The target was antibiotic biosynthesis monooxygenase from Actinomycetes.

Target sequence: MPHVLVHQRISEFRRWKEVFDRLGPARAAASCRSTAVFRNREDLHEVVVLFDFDDLARARQHMGSAELRQAWQDAGVTDPGTRSVLDAVEARR

Starting nanobody (VHH) sequence: QLQLVESGGGLVQAGGSMRLSCAASRNIDGYLVGWHRQAPGKQRELVAKIFFGNTKYADSVKGRFTISRDNTKNTVYLQMNSLKVEDTAVYYCAARGWFGDETYWGQGTQVTVSS

Predicted complex (target, then binder):
Amino acid sequence: MPHVLVHQRISEFRRWKEVFDRLGPARAAASCRSTAVFRNREDLHEVVVLFDFDDLARARQHMGSAELRQAWQDAGVTDPGTRSVLDAVEARR
Amino acid sequence: QLQLVESGGGLVQAGGSMRLSCAASRNIDGYLVGWHRQAPGKQRELVAKIFFGNTKYADSVKGRFTISRDNTKNTVYLQMNSLKVEDTAVYYCAARGWFGDETYWGQGTQVTVSS
Repeated sequence: MPHVLVHQRISEFRRWKEVFDRLGPARAAASCRSTAVFRNREDLHEVVVLFDFDDLARARQHMGSAELRQAWQDAGVTDPGTRSVLDAVEARR
Repeated sequence: QLQLVESGGGLVQAGGSMRLSCAASRNIDGYLVGWHRQAPGKQRELVAKIFFGNTKYADSVKGRFTISRDNTKNTVYLQMNSLKVEDTAVYYCAARGWFGDETYWGQGTQVTVSS
């Protein structure tokens, strides 16, 4: 199951989170199974998100939609940052 | 696939102005688009980048260069004012989407600033 790790810069967390939560159904339709959201303790304008997608092609198609492009502006994303496409190897608690 | 084509380069006298264009083959909303340059004998460096309405510039060009976009034309511009001889370089347009790990590059356009 591919994972996507994203570091993204934002203007204000509450604004970003409201939009992020609103897009949950759209992400699910694009094969996202779960998300984990983190904030950088040393840089409050950075968020880190770990996504689980089943189908990266559907995820990419979603990213091209007009709805998502508007949502990024509404969320106050100032820099899309970096991303890594990852294969899960191990998870221990 | 995304294709990028730069235009607008050429010869200009120091103190002059020039506008570069980067035309994309399709919609680039949601892409981080940047202008990079490579002078002879030097490594390629970021000049300016734009993501929606958010811009960033290299210190060497702040106040002189302006990056902008026209989404109706799928085009990103670099307005270069108060040009200096040290701005002489090949200028490349680059675009990277949010999801996926590819960076798309144009072929570059030469800018030559004569004293």

All structures and mutation effects described here were predicted by computer rather than measured.

## Variant 1: F51→V/F52→M

In the binder's CDR2, F51 rested against target W72, V77, D79 and P80, while F52 lay on target W72 and Q73. Against the target, the F51→V/F52→M variant was predicted to perform worse than its parent, the starting design.

The variant could not be placed reliably on the target. Valine and methionine are hydrophobic but lack a broad, flat face, so at least one of the rings probably supplied important packing. Both phenylalanines were kept.

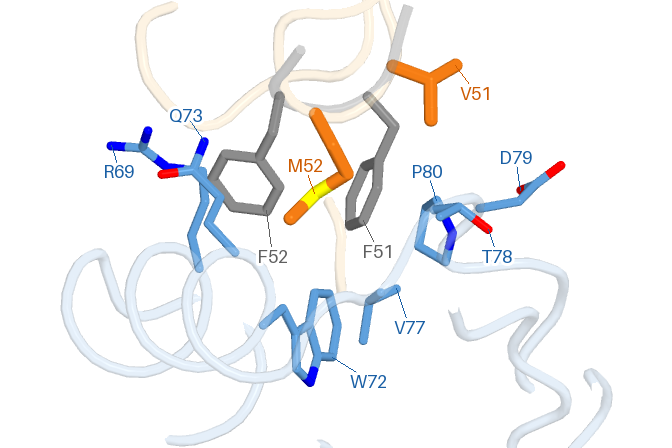
Binder mutations F51→V/F52→M, with old side chains in gray, new ones in orange and target residues, including W72, Q73, V77 and P80, in blue. Only one of the repeated predictions is pictured each time, with dashes for its possible hydrogen bonds; the discussion ignores those that don't recur across predictions.

## Variant 2: F99→Y/D101→N

In CDR3, binder F99 touched target L56, R60 and M63, and binder D101 only grazed target R60 and R83. Compared with the parent, the F99→Y/D101→N variant was predicted to bind tighter.

Y99 settled on target M63 and G64, while N101 lay against target R83 and hydrogen-bonded to its backbone. Binder R96 also gained a salt bridge to target D79, and binder W98 reached target R69. Unlike aspartate, asparagine can donate a side-chain hydrogen bond, which may have helped, although the two mutations were not separated. This variant became the parent.

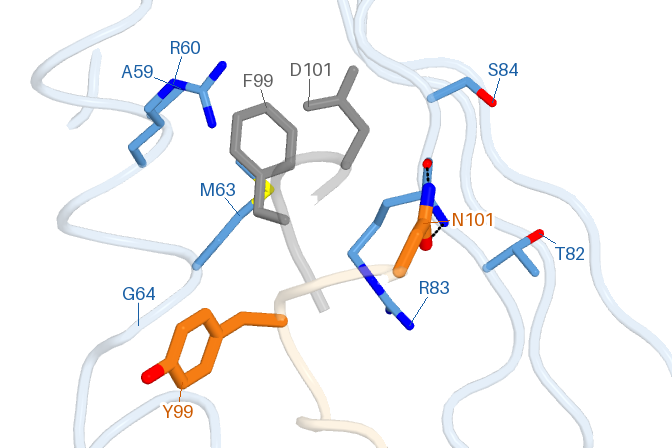
Binder mutations F99→Y/D101→N with target R60, M63, G64 and R83.

## Variant 3: N54→Y/N101→D

Binder N54, in CDR2, touched target T78, and binder N101 held its hydrogen bond to the backbone of target R83. When N54→Y/N101→D was modeled, the complex was destabilized.

No dependable binding geometry emerged. Restoring aspartate may have cost the backbone hydrogen bond, but this pair alone could not show which mutation was responsible. The parent was retained.

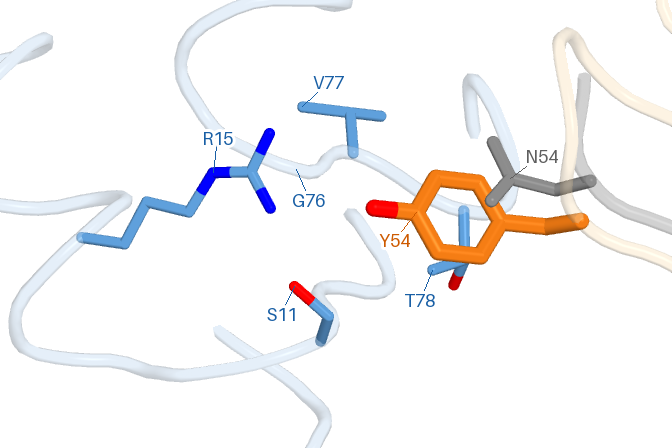
Binder mutation N54→Y with target R15, G76, V77 and T78.

## Variant 4: G30→A/L32→F

In CDR1, binder G30 lay just within reach of target R69, and binder L32 leaned on target P80. What G30→A/L32→F produced was much weaker predicted binding.

The modeled complex was too uncertain for its contacts to be read. Phenylalanine may have fitted the target proline less well than leucine, or alanine may have restricted a loop shape that glycine allowed. Neither mutation was carried forward.

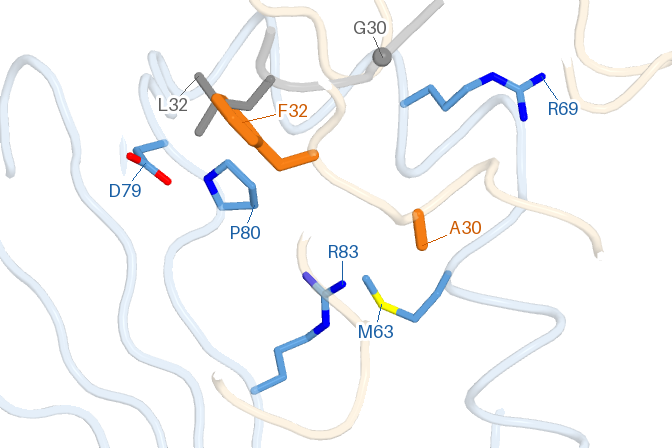
Binder mutations G30→A/L32→F with target R69, D79 and P80.

## Variant 5: D29→W/L32→V

In the parent's CDR1, D29 formed a salt bridge with target R69, and L32 still met target P80. Bearing D29→W/L32→V, the binder was expected to bind much less strongly.

Again, the prediction gave no trustworthy placement. Tryptophan cannot supply the negative charge that paired with the arginine, and the shorter valine might fall short of the proline. Either loss could explain the result, and the parent stayed in place.

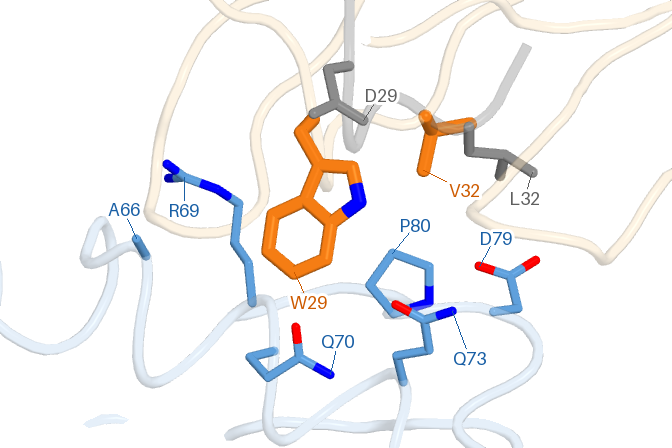
Binder mutations D29→W/L32→V with target R69, Q70, Q73 and P80.

## Variant 6: Y99→A

Binder Y99 laid its ring on target M63 and G64. When Y99→A cut that side chain to a methyl group, predicted binding went up.

A99 only brushed target M63, G64 and R83. Binder W98 lost its backbone hydrogen bond to target R83, but binder R96 also ceased to sit near that arginine's like charge. The ring apparently cost more than its packing returned, perhaps by keeping CDR3 from settling comfortably. This single mutation isolated the benefit of alanine over tyrosine, and the variant became the parent.

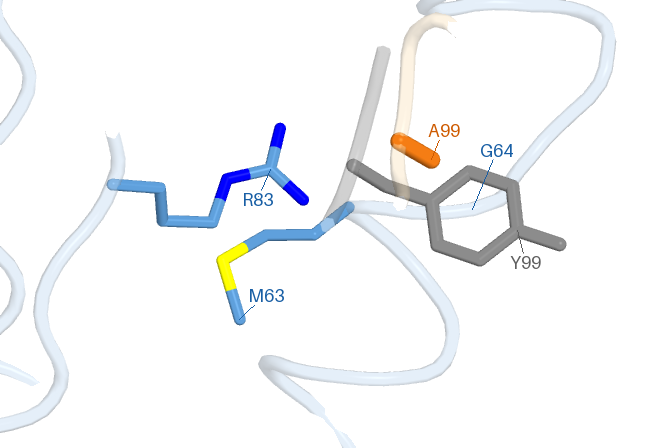
Binder mutation Y99→A with target M63, G64 and R83.

## Variant 7: G53→E/N54→Y

In CDR2, binder G53 had no consistent partner, while binder N54 touched target T78 and hydrogen-bonded to the backbone of target V77. The G53→E/N54→Y variant was predicted to perform better against the target than the parent.

Y54 spread across the target loop at G76, V77 and T78, whereas E53 only skimmed target Q73. Broader aromatic packing plausibly outweighed the lost hydrogen bond, though the glutamate may also have contributed. Tyrosine's acceptability here pointed toward N101→D as the liability in variant 3. Both mutations entered the parent.

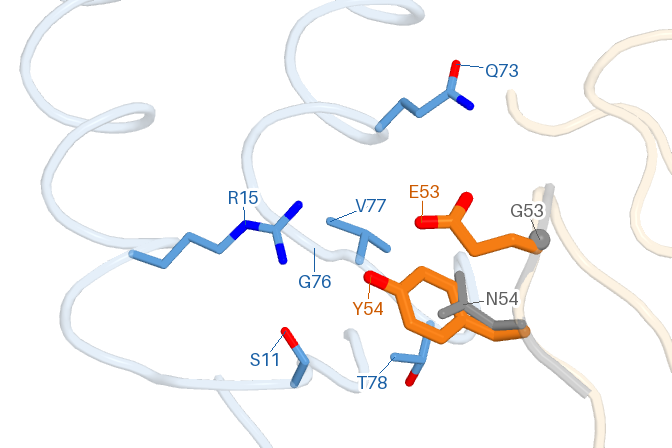
Binder mutations G53→E/N54→Y with target R15, Q73, G76, V77 and T78.

## Variant 8: A99→Y/G100→S

In the new parent's CDR3, the backbone of A99 hydrogen-bonded to target R83, and G100 made no lasting contact. Set beside this parent, the A99→Y/G100→S variant was predicted to bind far more weakly.

Its position on the target was unresolved. The returning tyrosine was the natural suspect, since its removal had helped, but an effect of serine on the loop could not be excluded. The pair was dropped.

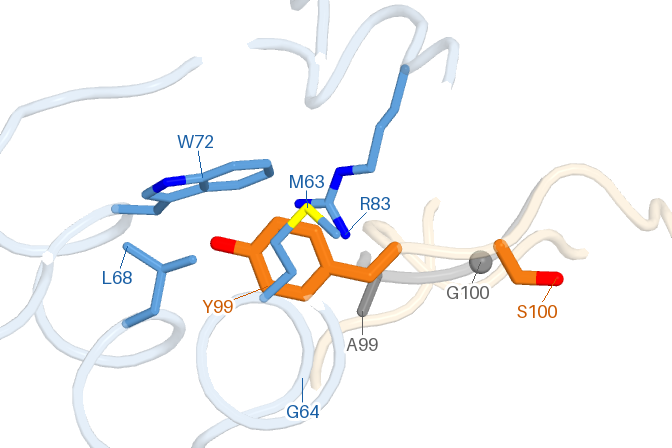
The A99→Y/G100→S variant laid onto the parent's pose, with target M63, G64, W72 and R83.

## Variant 9: A99→Y/T103→Y

Binder A99 met target R83 through its backbone, while binder T103, farther along CDR3, had no regular contact with the target. When A99→Y/T103→Y was modeled, the complex was greatly destabilized.

Y99 nevertheless lay on target M63 and G64 and hydrogen-bonded to their backbones, while Y103 found no partner. Binder W98 regained its backbone bond to target R83 but lost contact with target S65. The ring at 99 may have shifted the tryptophan, although the contacts did not explain so large a decline. The parent was unchanged.

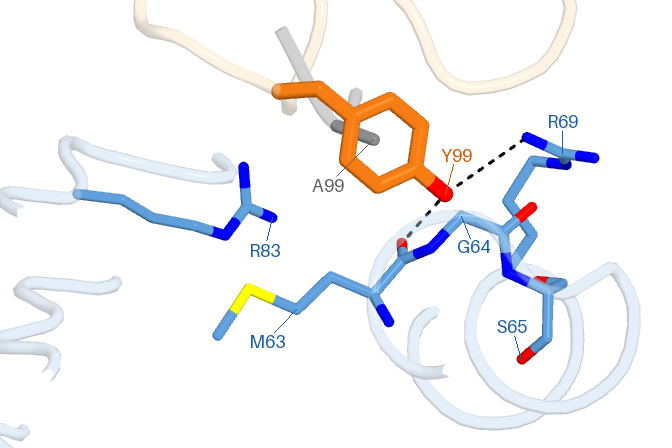
Binder mutation A99→Y with target M63, G64, S65 and R83.

## Variant 10: G100→S/T103→Y

Neither G100 nor T103 in the binder's CDR3 consistently touched the target. The G100→S/T103→Y pair produced tighter predicted binding.

The new residues did not engage the target either. Elsewhere, binder R96 gained packing against target P80, and binder W98 left target M63. An indirect effect on loop shape was plausible, but could not be assigned to either mutation. Each had previously appeared in a weaker variant alongside A99→Y, which strengthened the case against that tyrosine. This variant became the parent.

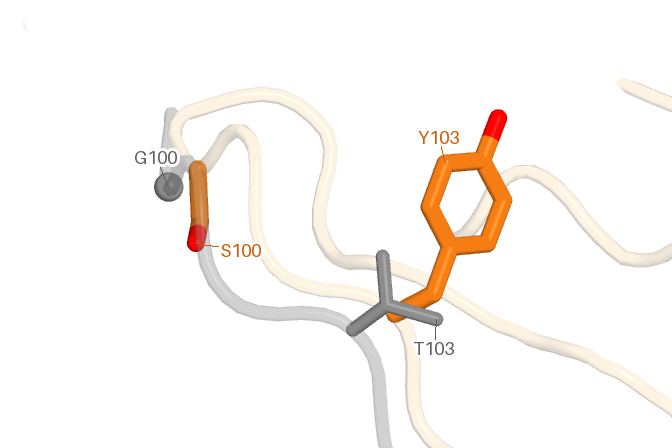
Binder mutations G100→S/T103→Y, with no target residue close enough to be drawn.

## Variant 11: A99→Y

Binder A99 still made its backbone hydrogen bond to target R83. Bearing A99→Y alone, the binder was predicted to hold the target less strongly.

Y99 rested on target M63 and G64, and the bond to target R83 disappeared. This mirrored variant 6 in a different background, suggesting again that the loop sat better with a small residue here. Alanine was kept.

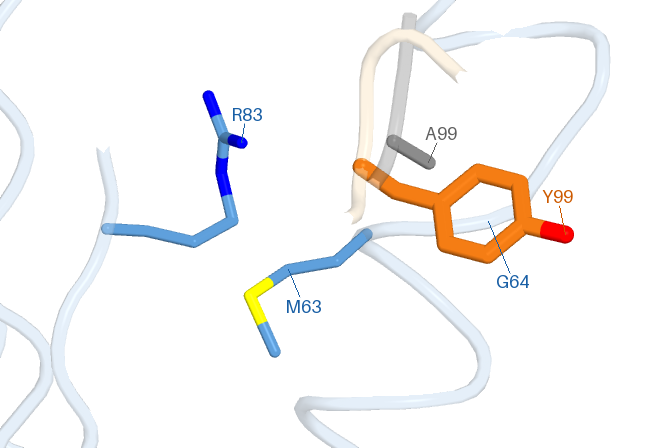
Binder mutation A99→Y with target M63, G64 and R83.

## Variant 12: F51→Y/E53→R

In CDR2, binder F51 covered the target loop from V77 to P80, and binder E53 lightly touched target Q73. With F51→Y/E53→R in place, computed binding went down sharply.

Y51 covered the same loop, but R53 brought its positive charge close to target R15. The salt bridge from binder D29 to target R69 was lost, as was the packing of binder R96 on target P80, and binder W98 traded target S65 for M63. Charge repulsion was a likely cause, though the added hydroxyl at 51 may also have been costly to bury. Neither mutation was kept.

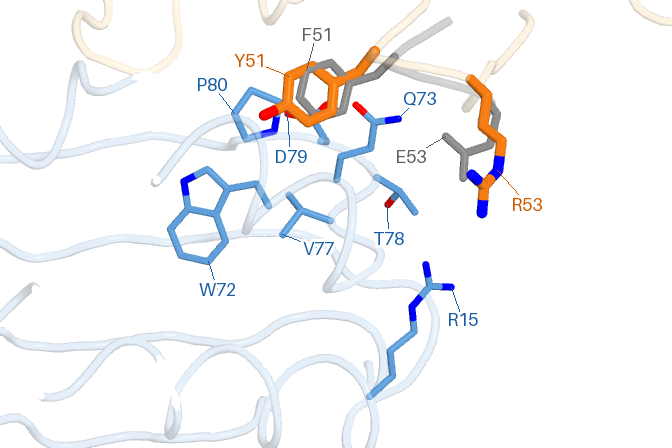
Binder mutations F51→Y/E53→R with target R15, Q73 and V77 through P80.

## Variant 13: A99→Y/E102→D

In CDR3, binder A99 was linked by its backbone to target R83, while binder E102 had no stable partner. The A99→Y/E102→D variant was predicted to perform worse against the target than the parent.

D102 remained unengaged, and binder W98 returned to target M63. Y99 touched target M63 and G64 and this time kept the backbone bond to target R83. Losing that bond therefore could not be the whole explanation for tyrosine's cost, and bulk seemed the more consistent one. The parent was retained.

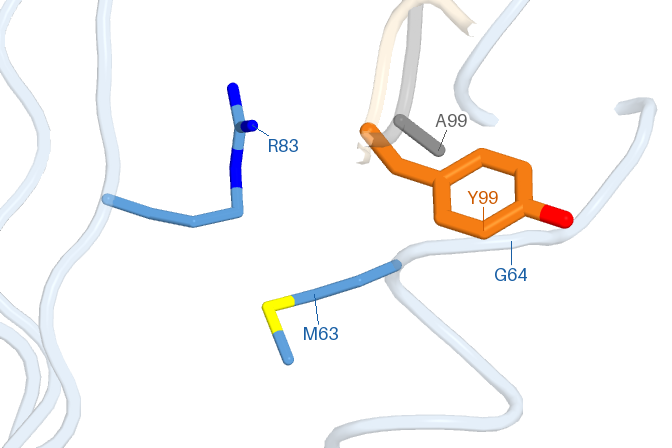
Binder mutation A99→Y beside target M63, G64 and R83.

## Variant 14: A99→Y/N101→D

Binder A99 and N101 both hydrogen-bonded to target R83. Relative to the parent, the A99→Y/N101→D variant was expected to bind far more weakly.

Y99 contacted target R60, M63, G64 and R83, bonding to the backbones of R60 and G64, but D101 lost hold of the target. Binder W98 shifted from target G64 and S65 toward V6 and M63, and binder R96 exchanged packing on target P80 for a salt bridge to D79. The decline exceeded that of A99→Y alone, suggesting that the neutral amide at 101 suited the target backbone better than a carboxylate. Both mutations were discarded.

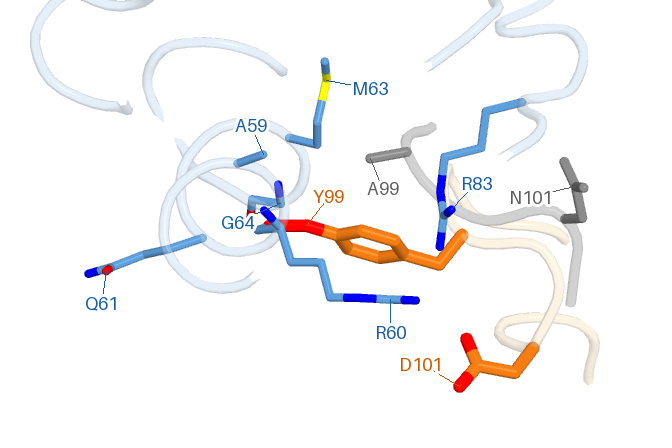
Binder mutations A99→Y/N101→D, with the parent laid onto the new pose, beside target R60, M63, G64 and R83.

## Variant 15: E53→D/A99→I

Binder E53 made only glancing contact with target Q73, and binder A99 held its backbone bond to target R83. Modeling E53→D/A99→I gave a markedly destabilized complex.

Both interactions survived, and I99 added packing on target G64. However, binder Y54 lost target G76 and V77, and binder R96 again traded target P80 for a salt bridge to D79. The shorter acid may have disturbed CDR2, or the branched isoleucine may have crowded CDR3. The parent stayed as it was.

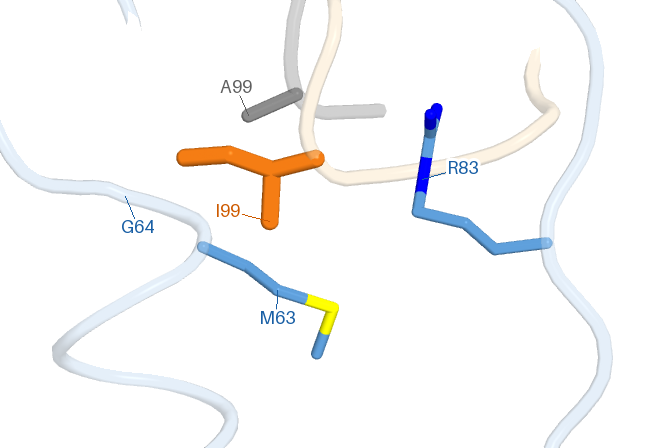
Binder mutation A99→I with target M63, G64 and R83.

## Variant 16: G97→P

Binder G97 sat between R96 and W98 in CDR3 without a persistent target contact. What G97→P produced was essentially unaltered predicted binding.

P97 did not engage the target either. The loop apparently tolerated proline's restricted backbone without profiting from it, and glycine was retained.

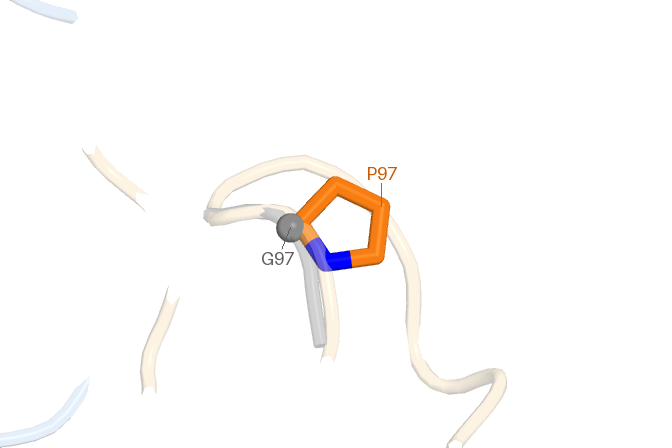
Binder mutation G97→P, with no target residue near enough to be shown.

## The resulting design

The best design was variant 10, with far better predicted binding than the start and a confidently modeled interface. It carried G53→E/N54→Y/F99→A/G100→S/D101→N/T103→Y.

Final sequence: QLQLVESGGGLVQAGGSMRLSCAASRNIDGYLVGWHRQAPGKQRELVAKIFFEYTKYADSVKGRFTISRDNTKNTVYLQMNSLKVEDTAVYYCAARGWASNEYYWGQGTQVTVSS

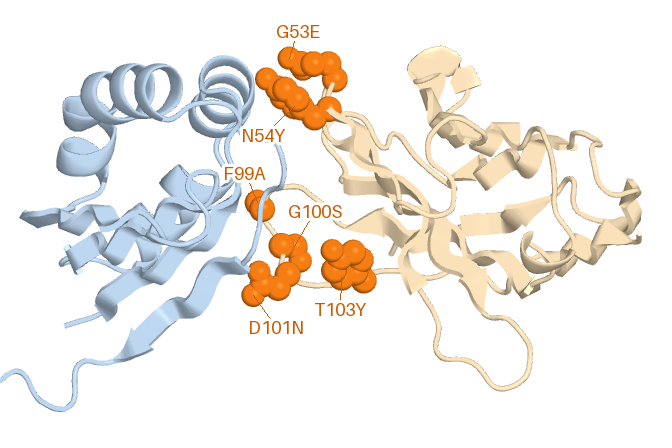
The whole final complex, with the target in pale blue, the binder in pale orange and side chains that differ from the start as orange spheres.

The predictions favored an interface carried by aromatic side chains. Binder F51 covered the target loop from V77 to P80, with binder L32 also resting on that proline, and binder F52 lay on the helical target residues W72 and Q73. Binder Y54 covered target G76 to T78 and, in the final model, hydrogen-bonded to target R15. Binder W98, which was never mutated, lay against target G64, S65, L68, R69 and W72.

Around this packing, the favored design paired binder D29 with target R69 and binder K49 with target D79. Binder R96 hydrogen-bonded to the backbone of target G81, while the backbone of a small binder residue, A99, and a neutral amide, N101, engaged target R83. Binder S100 and Y103 were favored as a pair, without steady contacts of their own.

The predictions argued most clearly against tyrosine at binder position 99, even when it added contacts. On the less direct evidence of paired mutations, they also disfavored isoleucine there, aspartate at 101, a positive charge at 53 near target R15, removing the rings at binder 51 and 52, and replacing the CDR1 residues D29, G30 and L32.